User: Which surface of the target, a bacterial DUF503 domain-containing protein, does this nanobody cover?

Target: MSNSIVGLCTIELYLPGMSSLKDKRRILKSLLTRMRNTFNVAAAEVGHQDKWQVALISFTTVSNSAAYTQRVLEDVLRWIDGAFPDIQVMSEEIDLL

Starting nanobody: DVQLVESGGGLVQAGGSLRVSCAASGRTSIIKNTGWFRQAPGKEREFVAAIFFNDGSTYYADSVKGRFTISRDSAKNTVYLQMNSLKPEDTAVYYCAAGWVSKVPVSHLAEVASYWGQGTQVTVSS

Co-folded model of the target and the binder:
Amino acid sequence: MSNSIVGLCTIELYLPGMSSLKDKRRILKSLLTRMRNTFNVAAAEVGHQDKWQVALISFTTVSNSAAYTQRVLEDVLRWIDGAFPDIQVMSEEIDLL
Amino acid sequence: DVQLVESGGGLVQAGGSLRVSCAASGRTSIIKNTGWFRQAPGKEREFVAAIFFNDGSTYYADSVKGRFTISRDSAKNTVYLQMNSLKPEDTAVYYCAAGWVSKVPVSHLAEVASYWGQGTQVTVSS
Repeated sequence: MSNSIVGLCTIELYLPGMSSLKDKRRILKSLLTRMRNTFNVAAAEVGHQDKWQVALISFTTVSNSAAYTQRVLEDVLRWIDGAFPDIQVMSEEIDLL
Repeated sequence: DVQLVESGGGLVQAGGSLRVSCAASGRTSIIKNTGWFRQAPGKEREFVAAIFFNDGSTYYADSVKGRFTISRDSAKNTVYLQMNSLKPEDTAVYYCAAGWVSKVPVSHLAEVASYWGQGTQVTVSS
């Protein structure tokens, strides 16, 4: 068996003050693009695409270490909190596979 | 933050039963799993049992399957390990560990655990 550990983090975001899908799409595009550029992750919006003030996003990474994989996902969460102060992470779920 | 305290260890005759407890305090809402590990003198720590809180799934080491049961009382923030049909080979310090990942293969559970208790001694006499 390979030593591959895949980490998947799914988060629910609350975006107060968004008044259109256009506004939401703009900030989510920025968040996802910057996340991919800052971390070794793949990322996408996976739910609530039709809602203005909520979004569900997932991001994933792989390594040969469960602890390192978890740390990468945790670092992304801390980065979102610091870089996007107008976005609130309402819940998060981390799976290591 | 989170603190884990084990209790319920002691001396018991072979064939007997014992229940150990892992009580969590502090910001317990972040905990998504709890596992039990044990370490006998001169041996490496080994996995015993785990429970994942999202779906209630449980996992056991082969050496304890059918004899041990892990369970959770979420109202008390406490995880239990019921140990039946105890053998001298079960003698060890039992540790609980907790983490915030919702799913992980149990072979990696100790590696990703965020919190550890101090341990409780279980001694099984012949």

Advisor: It covers the target's C-terminal strand, Glu92 to Leu97, nearby Ile5, and Ser65 with the helix bearing Ala66, Ala67, Gln70 and Glu74. The binder's CDR3 loop makes most of the contacts, pairing its backbone with that strand. Structures and effects on binding are all computed here, not measured. Numbering is sequential along each chain, without an antibody scheme.

User: Each design mutates the binder's best version so far, the incumbent. What does Lys103Leu + Val112Leu do?

Advisor: Lys103 lies against target Asp95 and Leu97, its backbone bonded to Leu96; Val112 touches target Ala66 and Leu96. Predicted affinity decreases sharply, and no reliable pose emerges. Losing a positive charge beside Asp95 could matter, as could crowding at 112.

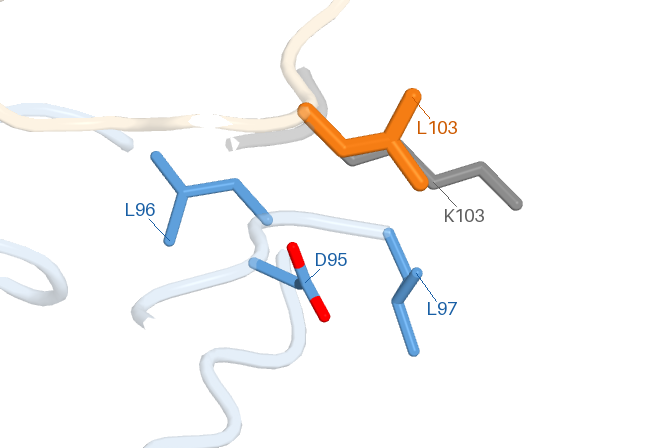
Lys103Leu by target Asp95, Leu96 and Leu97, with the old side chain gray, the new one orange and target residues blue. Dashes in these pictures mark polar contacts in a single prediction; a bond that most other predictions lack is treated as absent in the text.

User: And Glu111Ser alone?

Advisor: Glu111 hydrogen-bonds to target Ser65 and the backbone of Ala66 and Ala67. Predicted binding is weaker, with an uncertain pose. A carboxylate suits the exposed backbone NH groups at a helix's start, and serine is probably too short to substitute.

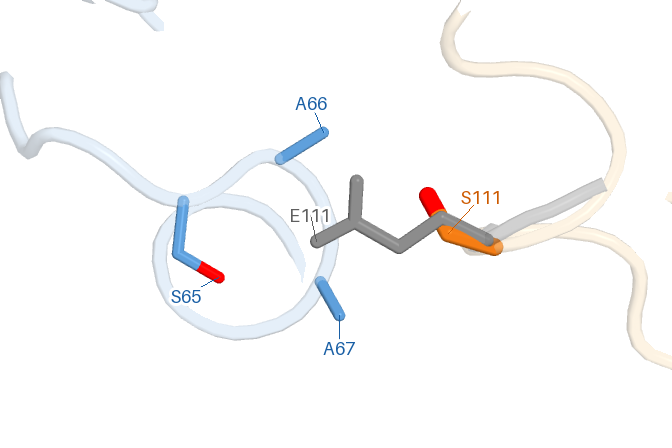
Glu111Ser by target Ser65, Ala66 and Ala67.

User: What about Val101Tyr + Lys103Ile?

Advisor: Val101 nestles among target Gln70, Ile94 and Leu96, while Lys103 flanks Asp95 and Leu97. The predicted loss is large, and the binder's placement is unclear. Tyrosine may overfill the space between helix and strand, though the lysine is gone too.

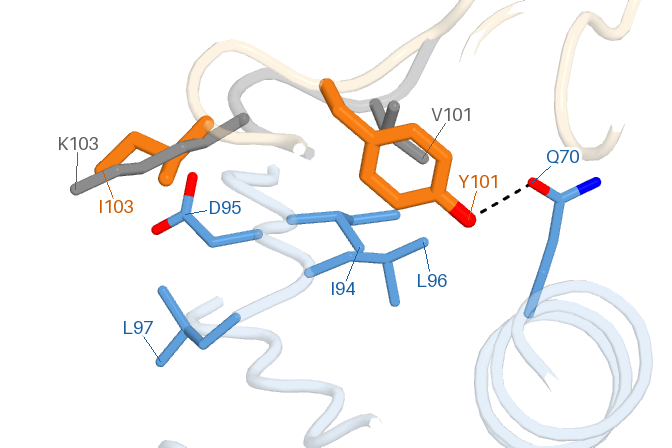
Val101Tyr + Lys103Ile by target Gln70 and Ile94 to Leu97.

User: How does Lys103Arg + Pro105Ala + Val106Ile fare?

Advisor: Lys103 and Pro105 both touch target Leu97; Val106 has no steady partner. Predicted affinity increases, making this the incumbent. Arg103 keeps the Asp95 contact and Leu96 backbone bond, Ala105 grazes Leu96, and Ile106 stays clear. Binder Lys32 gains a salt bridge to target Glu92 and Val112 a backbone bond to target Gln70, while Glu111 loses its bonds to Ser65 and Ala66. The loop may settle differently, but no single mutation can be credited.

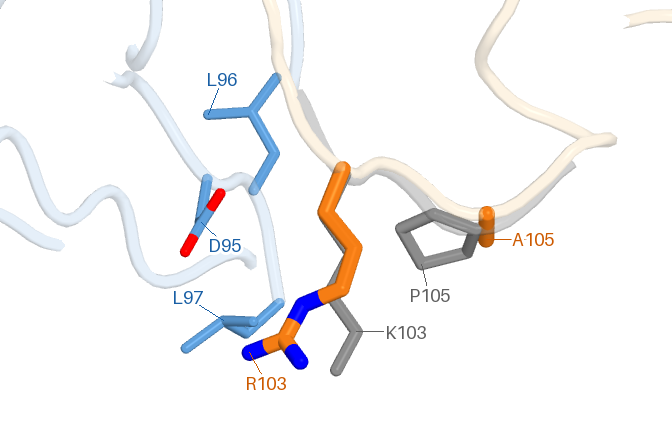
Lys103Arg + Pro105Ala by target Asp95, Leu96 and Leu97.

User: On that background, Trp100Lys + Val101Trp?

Advisor: Trp100 rests on target Glu74, and Val101 on Gln70, Ile94 and Leu96. Computed binding goes down steeply, leaving no dependable pose. Lysine might complement Glu74, so I suspect the bulky ring at 101, without being able to separate them.

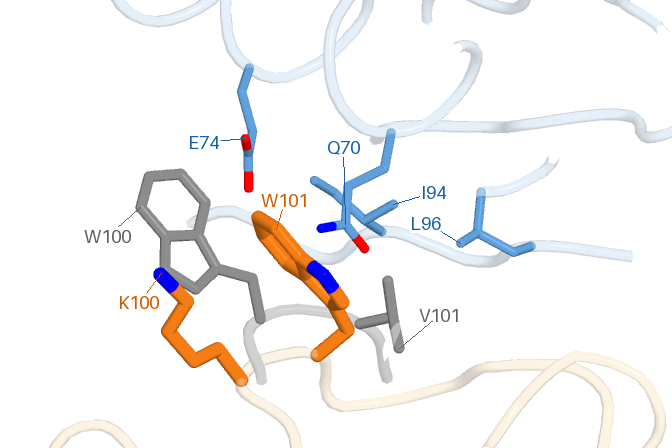
Trp100Lys + Val101Trp by target Gln70, Glu74, Ile94 and Leu96.

User: What of Ser102Leu + Glu111Asn + Ser114Gly?

Advisor: Ser102 touches target Glu93 and pairs with Ile94's backbone, Glu111 caps the helix at Ala67, and Ser114 brushes Gln70 and Glu74. The design is much less likely to bind, by the model, which cannot place it confidently. Both strand and helix contacts may suffer.

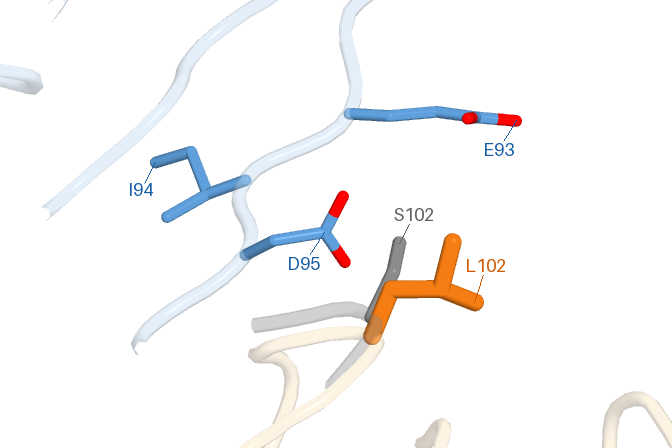
Ser102Leu by target Glu93, Ile94 and Asp95.

User: And Ser102Asn + Val112Ile + Ser114Lys?

Advisor: Ser102 adjoins target Glu93, Val112 meets Ala66, Gln70 and Leu96, and Ser114 skims the helix. Predicted affinity is about unchanged, so the incumbent stays. Asn102 hydrogen-bonds to Glu93, Lys114 forms a salt bridge with Glu74, and Arg103 reaches Leu97. However, binder Lys32 loses its salt bridge, and positions 101 and 112 stop packing against Gln70. These changes may cancel.

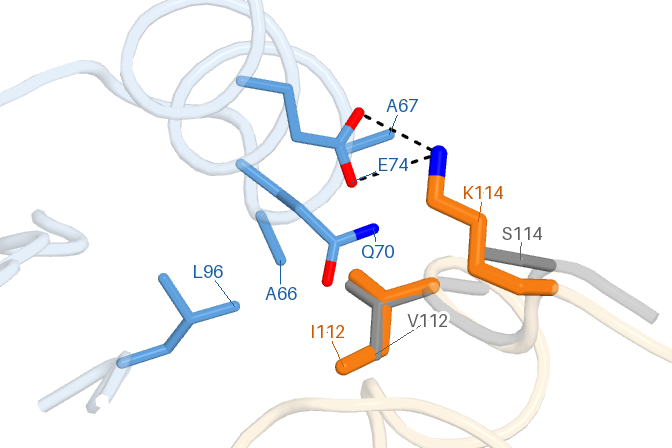
Val112Ile + Ser114Lys by target Ala66, Gln70, Glu74 and Leu96.

User: What happens with Arg103Leu + Val104Leu?

Advisor: Arg103 lies along target Asp95, and Val104 against Leu96. Predicted binding is far weaker, and the pose is unresolved. A hydrophobic residue again replaces the charge beside Asp95, though enlarging 104 could also contribute.

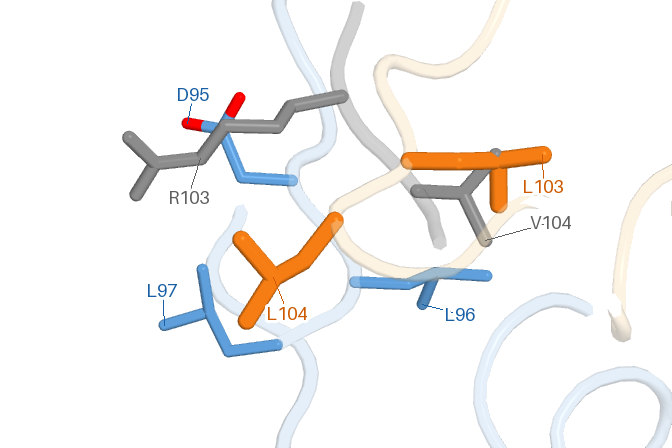
Arg103Leu + Val104Leu by target Asp95, Leu96 and Leu97.

User: Then Arg103Ser + Val112Ile?

Advisor: Arg103 contacts target Asp95; Val112 touches Ala66, Gln70 and Leu96. The result is a predicted loss. Ser103 hydrogen-bonds to Asp95 and keeps the backbone pairing, and Ile112 retains valine's contacts. That points tentatively to the missing long, positive side chain.

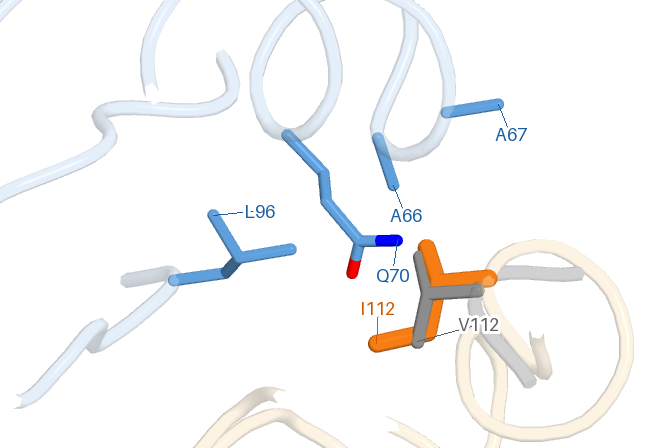
Val112Ile by target Ala66, Ala67, Gln70 and Leu96.

User: How about Ser102Asn + Arg103Trp + Glu111Ala?

Advisor: The first two original residues pair with the target strand beside Glu93 and Asp95, and Glu111 bonds to Ala67. Computed binding drops heavily, without a trustworthy pose. Asn102 appears in an earlier neutral design, so the two lost charges are likelier causes.

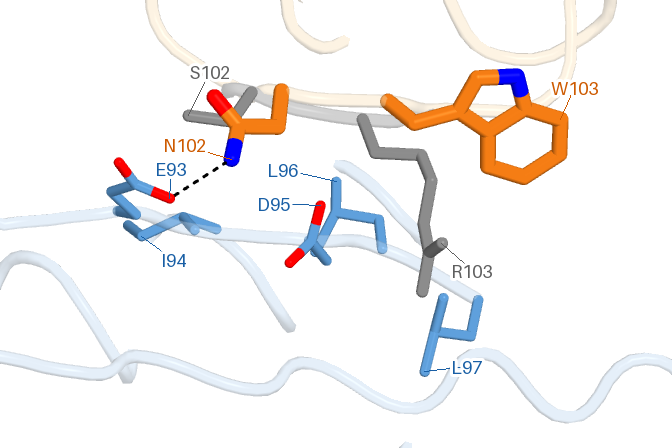
Ser102Asn + Arg103Trp by target Glu93 to Leu97.

User: What does Trp100Asp do by itself?

Advisor: Trp100 leans on target Glu74. Predicted affinity increases greatly, and this becomes the incumbent. Asp100 hydrogen-bonds to target Gln70, and binder Lys32 adds a bond to Glu92's backbone. A small polar residue may seat better against this polar helix face. Still, Asp100 sits near the like-charged Glu74, so the contacts only partly explain the gain.

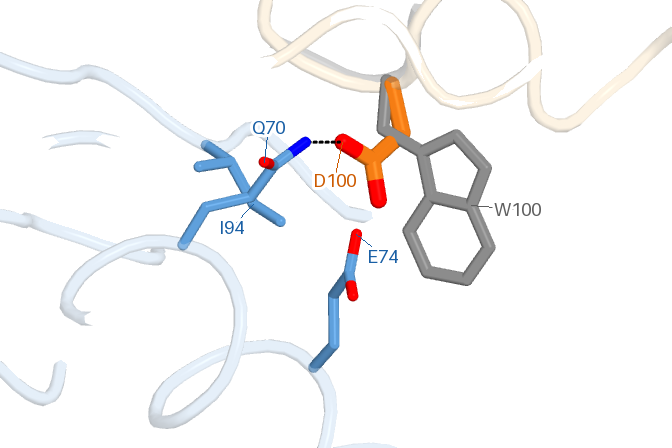
Trp100Asp by target Gln70, Glu74 and Ile94.

User: From there, Ser102Leu + Arg103Tyr?

Advisor: In the incumbent, Ser102 hydrogen-bonds to target Glu93 and Arg103 forms a salt bridge with Asp95. There is a large predicted loss, and no convincing pose. Leucine cannot make that hydrogen bond, nor tyrosine the salt bridge, which plausibly loosens the hold on this acidic strand.

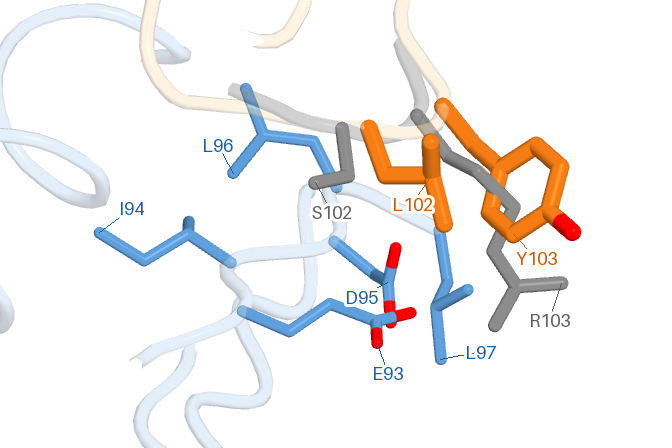
Ser102Leu + Arg103Tyr by target Glu93 to Leu97.

User: And His108Tyr?

Advisor: His108 sits against target Ile5 and Ala66. Computed binding holds level, and the mutation is not kept. Tyrosine touches the same residues, suggesting either ring serves.

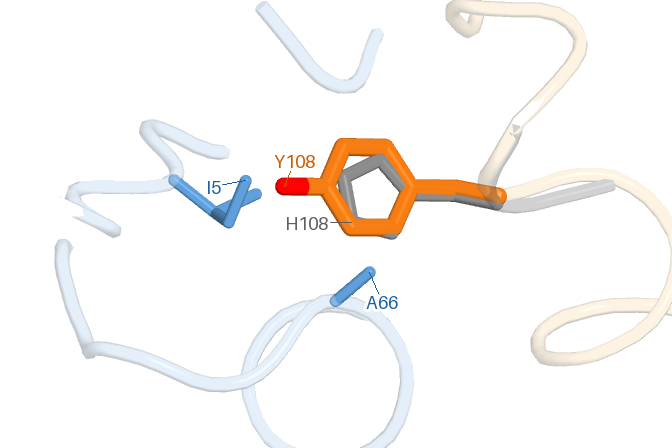
His108Tyr by target Ile5 and Ala66.

User: What about Ser102Thr?

Advisor: Ser102 bonds to target Glu93 and pairs with Ile94. Predicted binding is essentially the same, so serine stays. Threonine packs against Glu93 and hydrogen-bonds to Ile94's backbone, while Glu111 regains its bond to target Ala66. Another small hydroxyl residue apparently fits equally well.

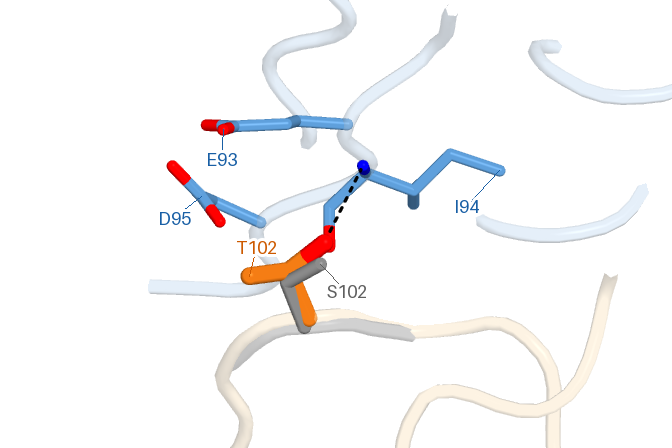
Ser102Thr by target Glu93, Ile94 and Asp95.

User: How does Arg103Lys + Ala113Ser do?

Advisor: Arg103 has its salt bridge to target Asp95, and Ala113 makes no lasting contact. Predicted binding is stronger, giving a new incumbent. The restored lysine lacks that bridge but packs against both Asp95 and Leu97, keeping the Leu96 backbone bond. Ser113 stays off the target. Either the packing or an indirect effect on the loop could be responsible.

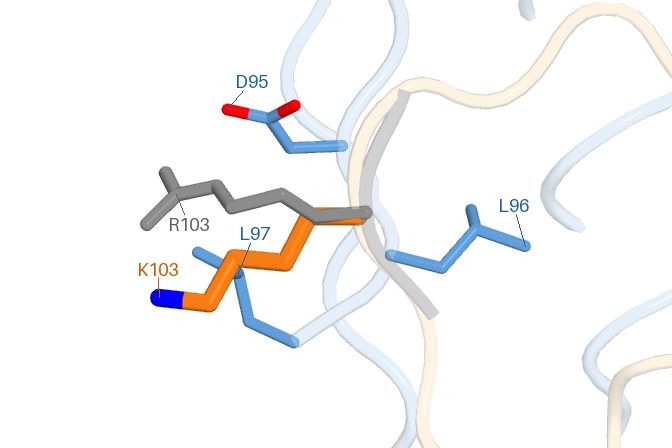
Arg103Lys by target Asp95, Leu96 and Leu97.

User: What about Glu111Lys + Ser114Pro?

Advisor: Glu111 touches target Ala66 and bonds to Ala67's backbone; Ser114 only grazes Gln70. By the model, the design is far less likely to bind, and its pose is doubtful. A positive charge is poorly suited to a helix's start, and proline may distort the loop.

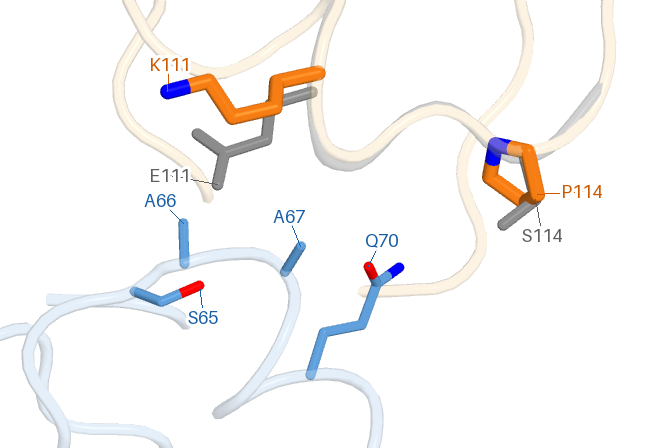
Glu111Lys + Ser114Pro, overlaid on the incumbent's pose, by target Ser65, Ala66, Ala67 and Gln70.

User: And Val101Phe + Glu111Met?

Advisor: Val101 fits among target Gln70, Ile94 and Leu96, and Glu111 caps the helix. Predicted affinity falls sharply, with no settled pose. Crowding at 101 and the lost cap are both plausible causes.

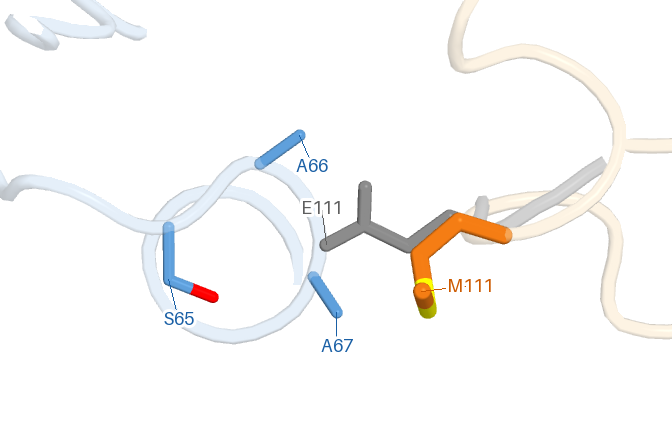
Glu111Met, overlaid on the incumbent's pose, by target Ser65, Ala66 and Ala67.

User: What does Ser102Gly do?

Advisor: Ser102 bonds to target Glu93 through its side chain and Ile94 through its backbone. Computed binding goes down a long way. Glycine keeps only the backbone pairing. Lys103 gains a backbone bond to target Asp95 but leaves Leu97, binder Lys32 loses its salt bridge, and Val112 loses its bond to Gln70. Glycine's flexibility, along with the missing side chain, probably unsettles the loop.

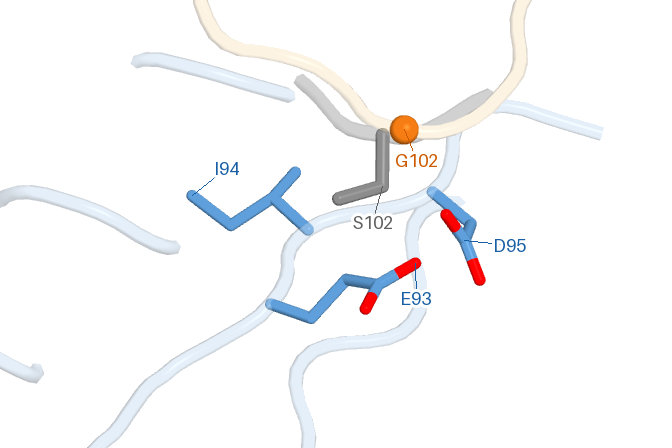
Ser102Gly by target Glu93, Ile94 and Asp95.

User: And Ile30Tyr + Asp100Tyr + Glu111Met?

Advisor: Binder Ile30, in CDR1, brushes target Glu92, Asp100 bonds to Gln70, and Glu111 to Ala67. Predicted binding is much weaker. Tyr30 packs against Glu92, but Tyr100 and Met111 make only glancing contacts, and Val112 lets go of Gln70. The lost hydrogen bonds to the helix probably outweigh the added packing.

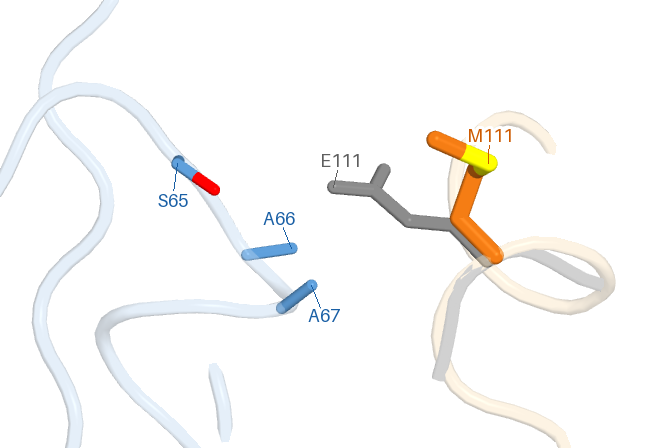
Glu111Met by target Ser65, Ala66 and Ala67.

User: Which design is best overall?

Advisor: The one carrying Trp100Asp + Pro105Ala + Val106Ile + Ala113Ser, with Lys103 restored. Its predicted binding is far stronger than the starting nanobody's, and its interface is confidently modelled.

Final nanobody: DVQLVESGGGLVQAGGSLRVSCAASGRTSIIKNTGWFRQAPGKEREFVAAIFFNDGSTYYADSVKGRFTISRDSAKNTVYLQMNSLKPEDTAVYYCAAGDVSKVAISHLAEVSSYWGQGTQVTVSS

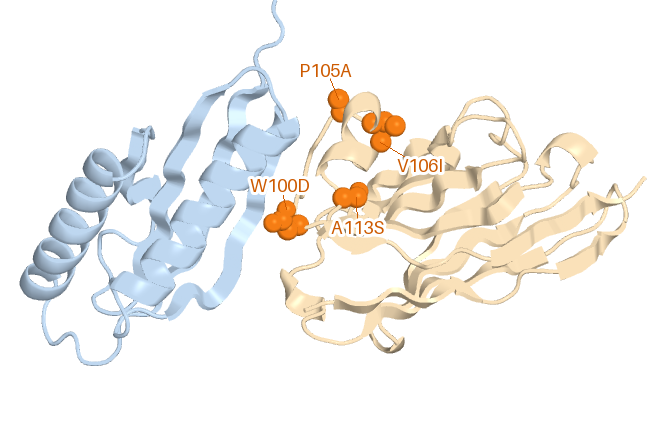
The whole final complex, target pale blue and binder pale orange, with side chains that differ from the start as orange spheres.

User: So what does this target want from a binder?

Advisor: The predictions favor a CDR3 that pairs its backbone with target Ile94 and Leu96 while also holding the helix. Along the acidic strand, they favor serine or threonine at binder position 102, a long positive side chain at 103, and Lys32 facing target Glu92. Compact valines at 101, 104 and 112 cover target Leu96, and histidine or tyrosine at 108 covers Ile5 and Ala66. At the helix, they favor aspartate at 100 for target Gln70 and glutamate at 111 for Ala67's backbone.

They argue against glycine at 102, replacing Glu111, or returning to tryptophan at 100. Aromatics at 101, leucine at 102 and uncharged residues at 103 also look unfavorable, though those appear only alongside other mutations.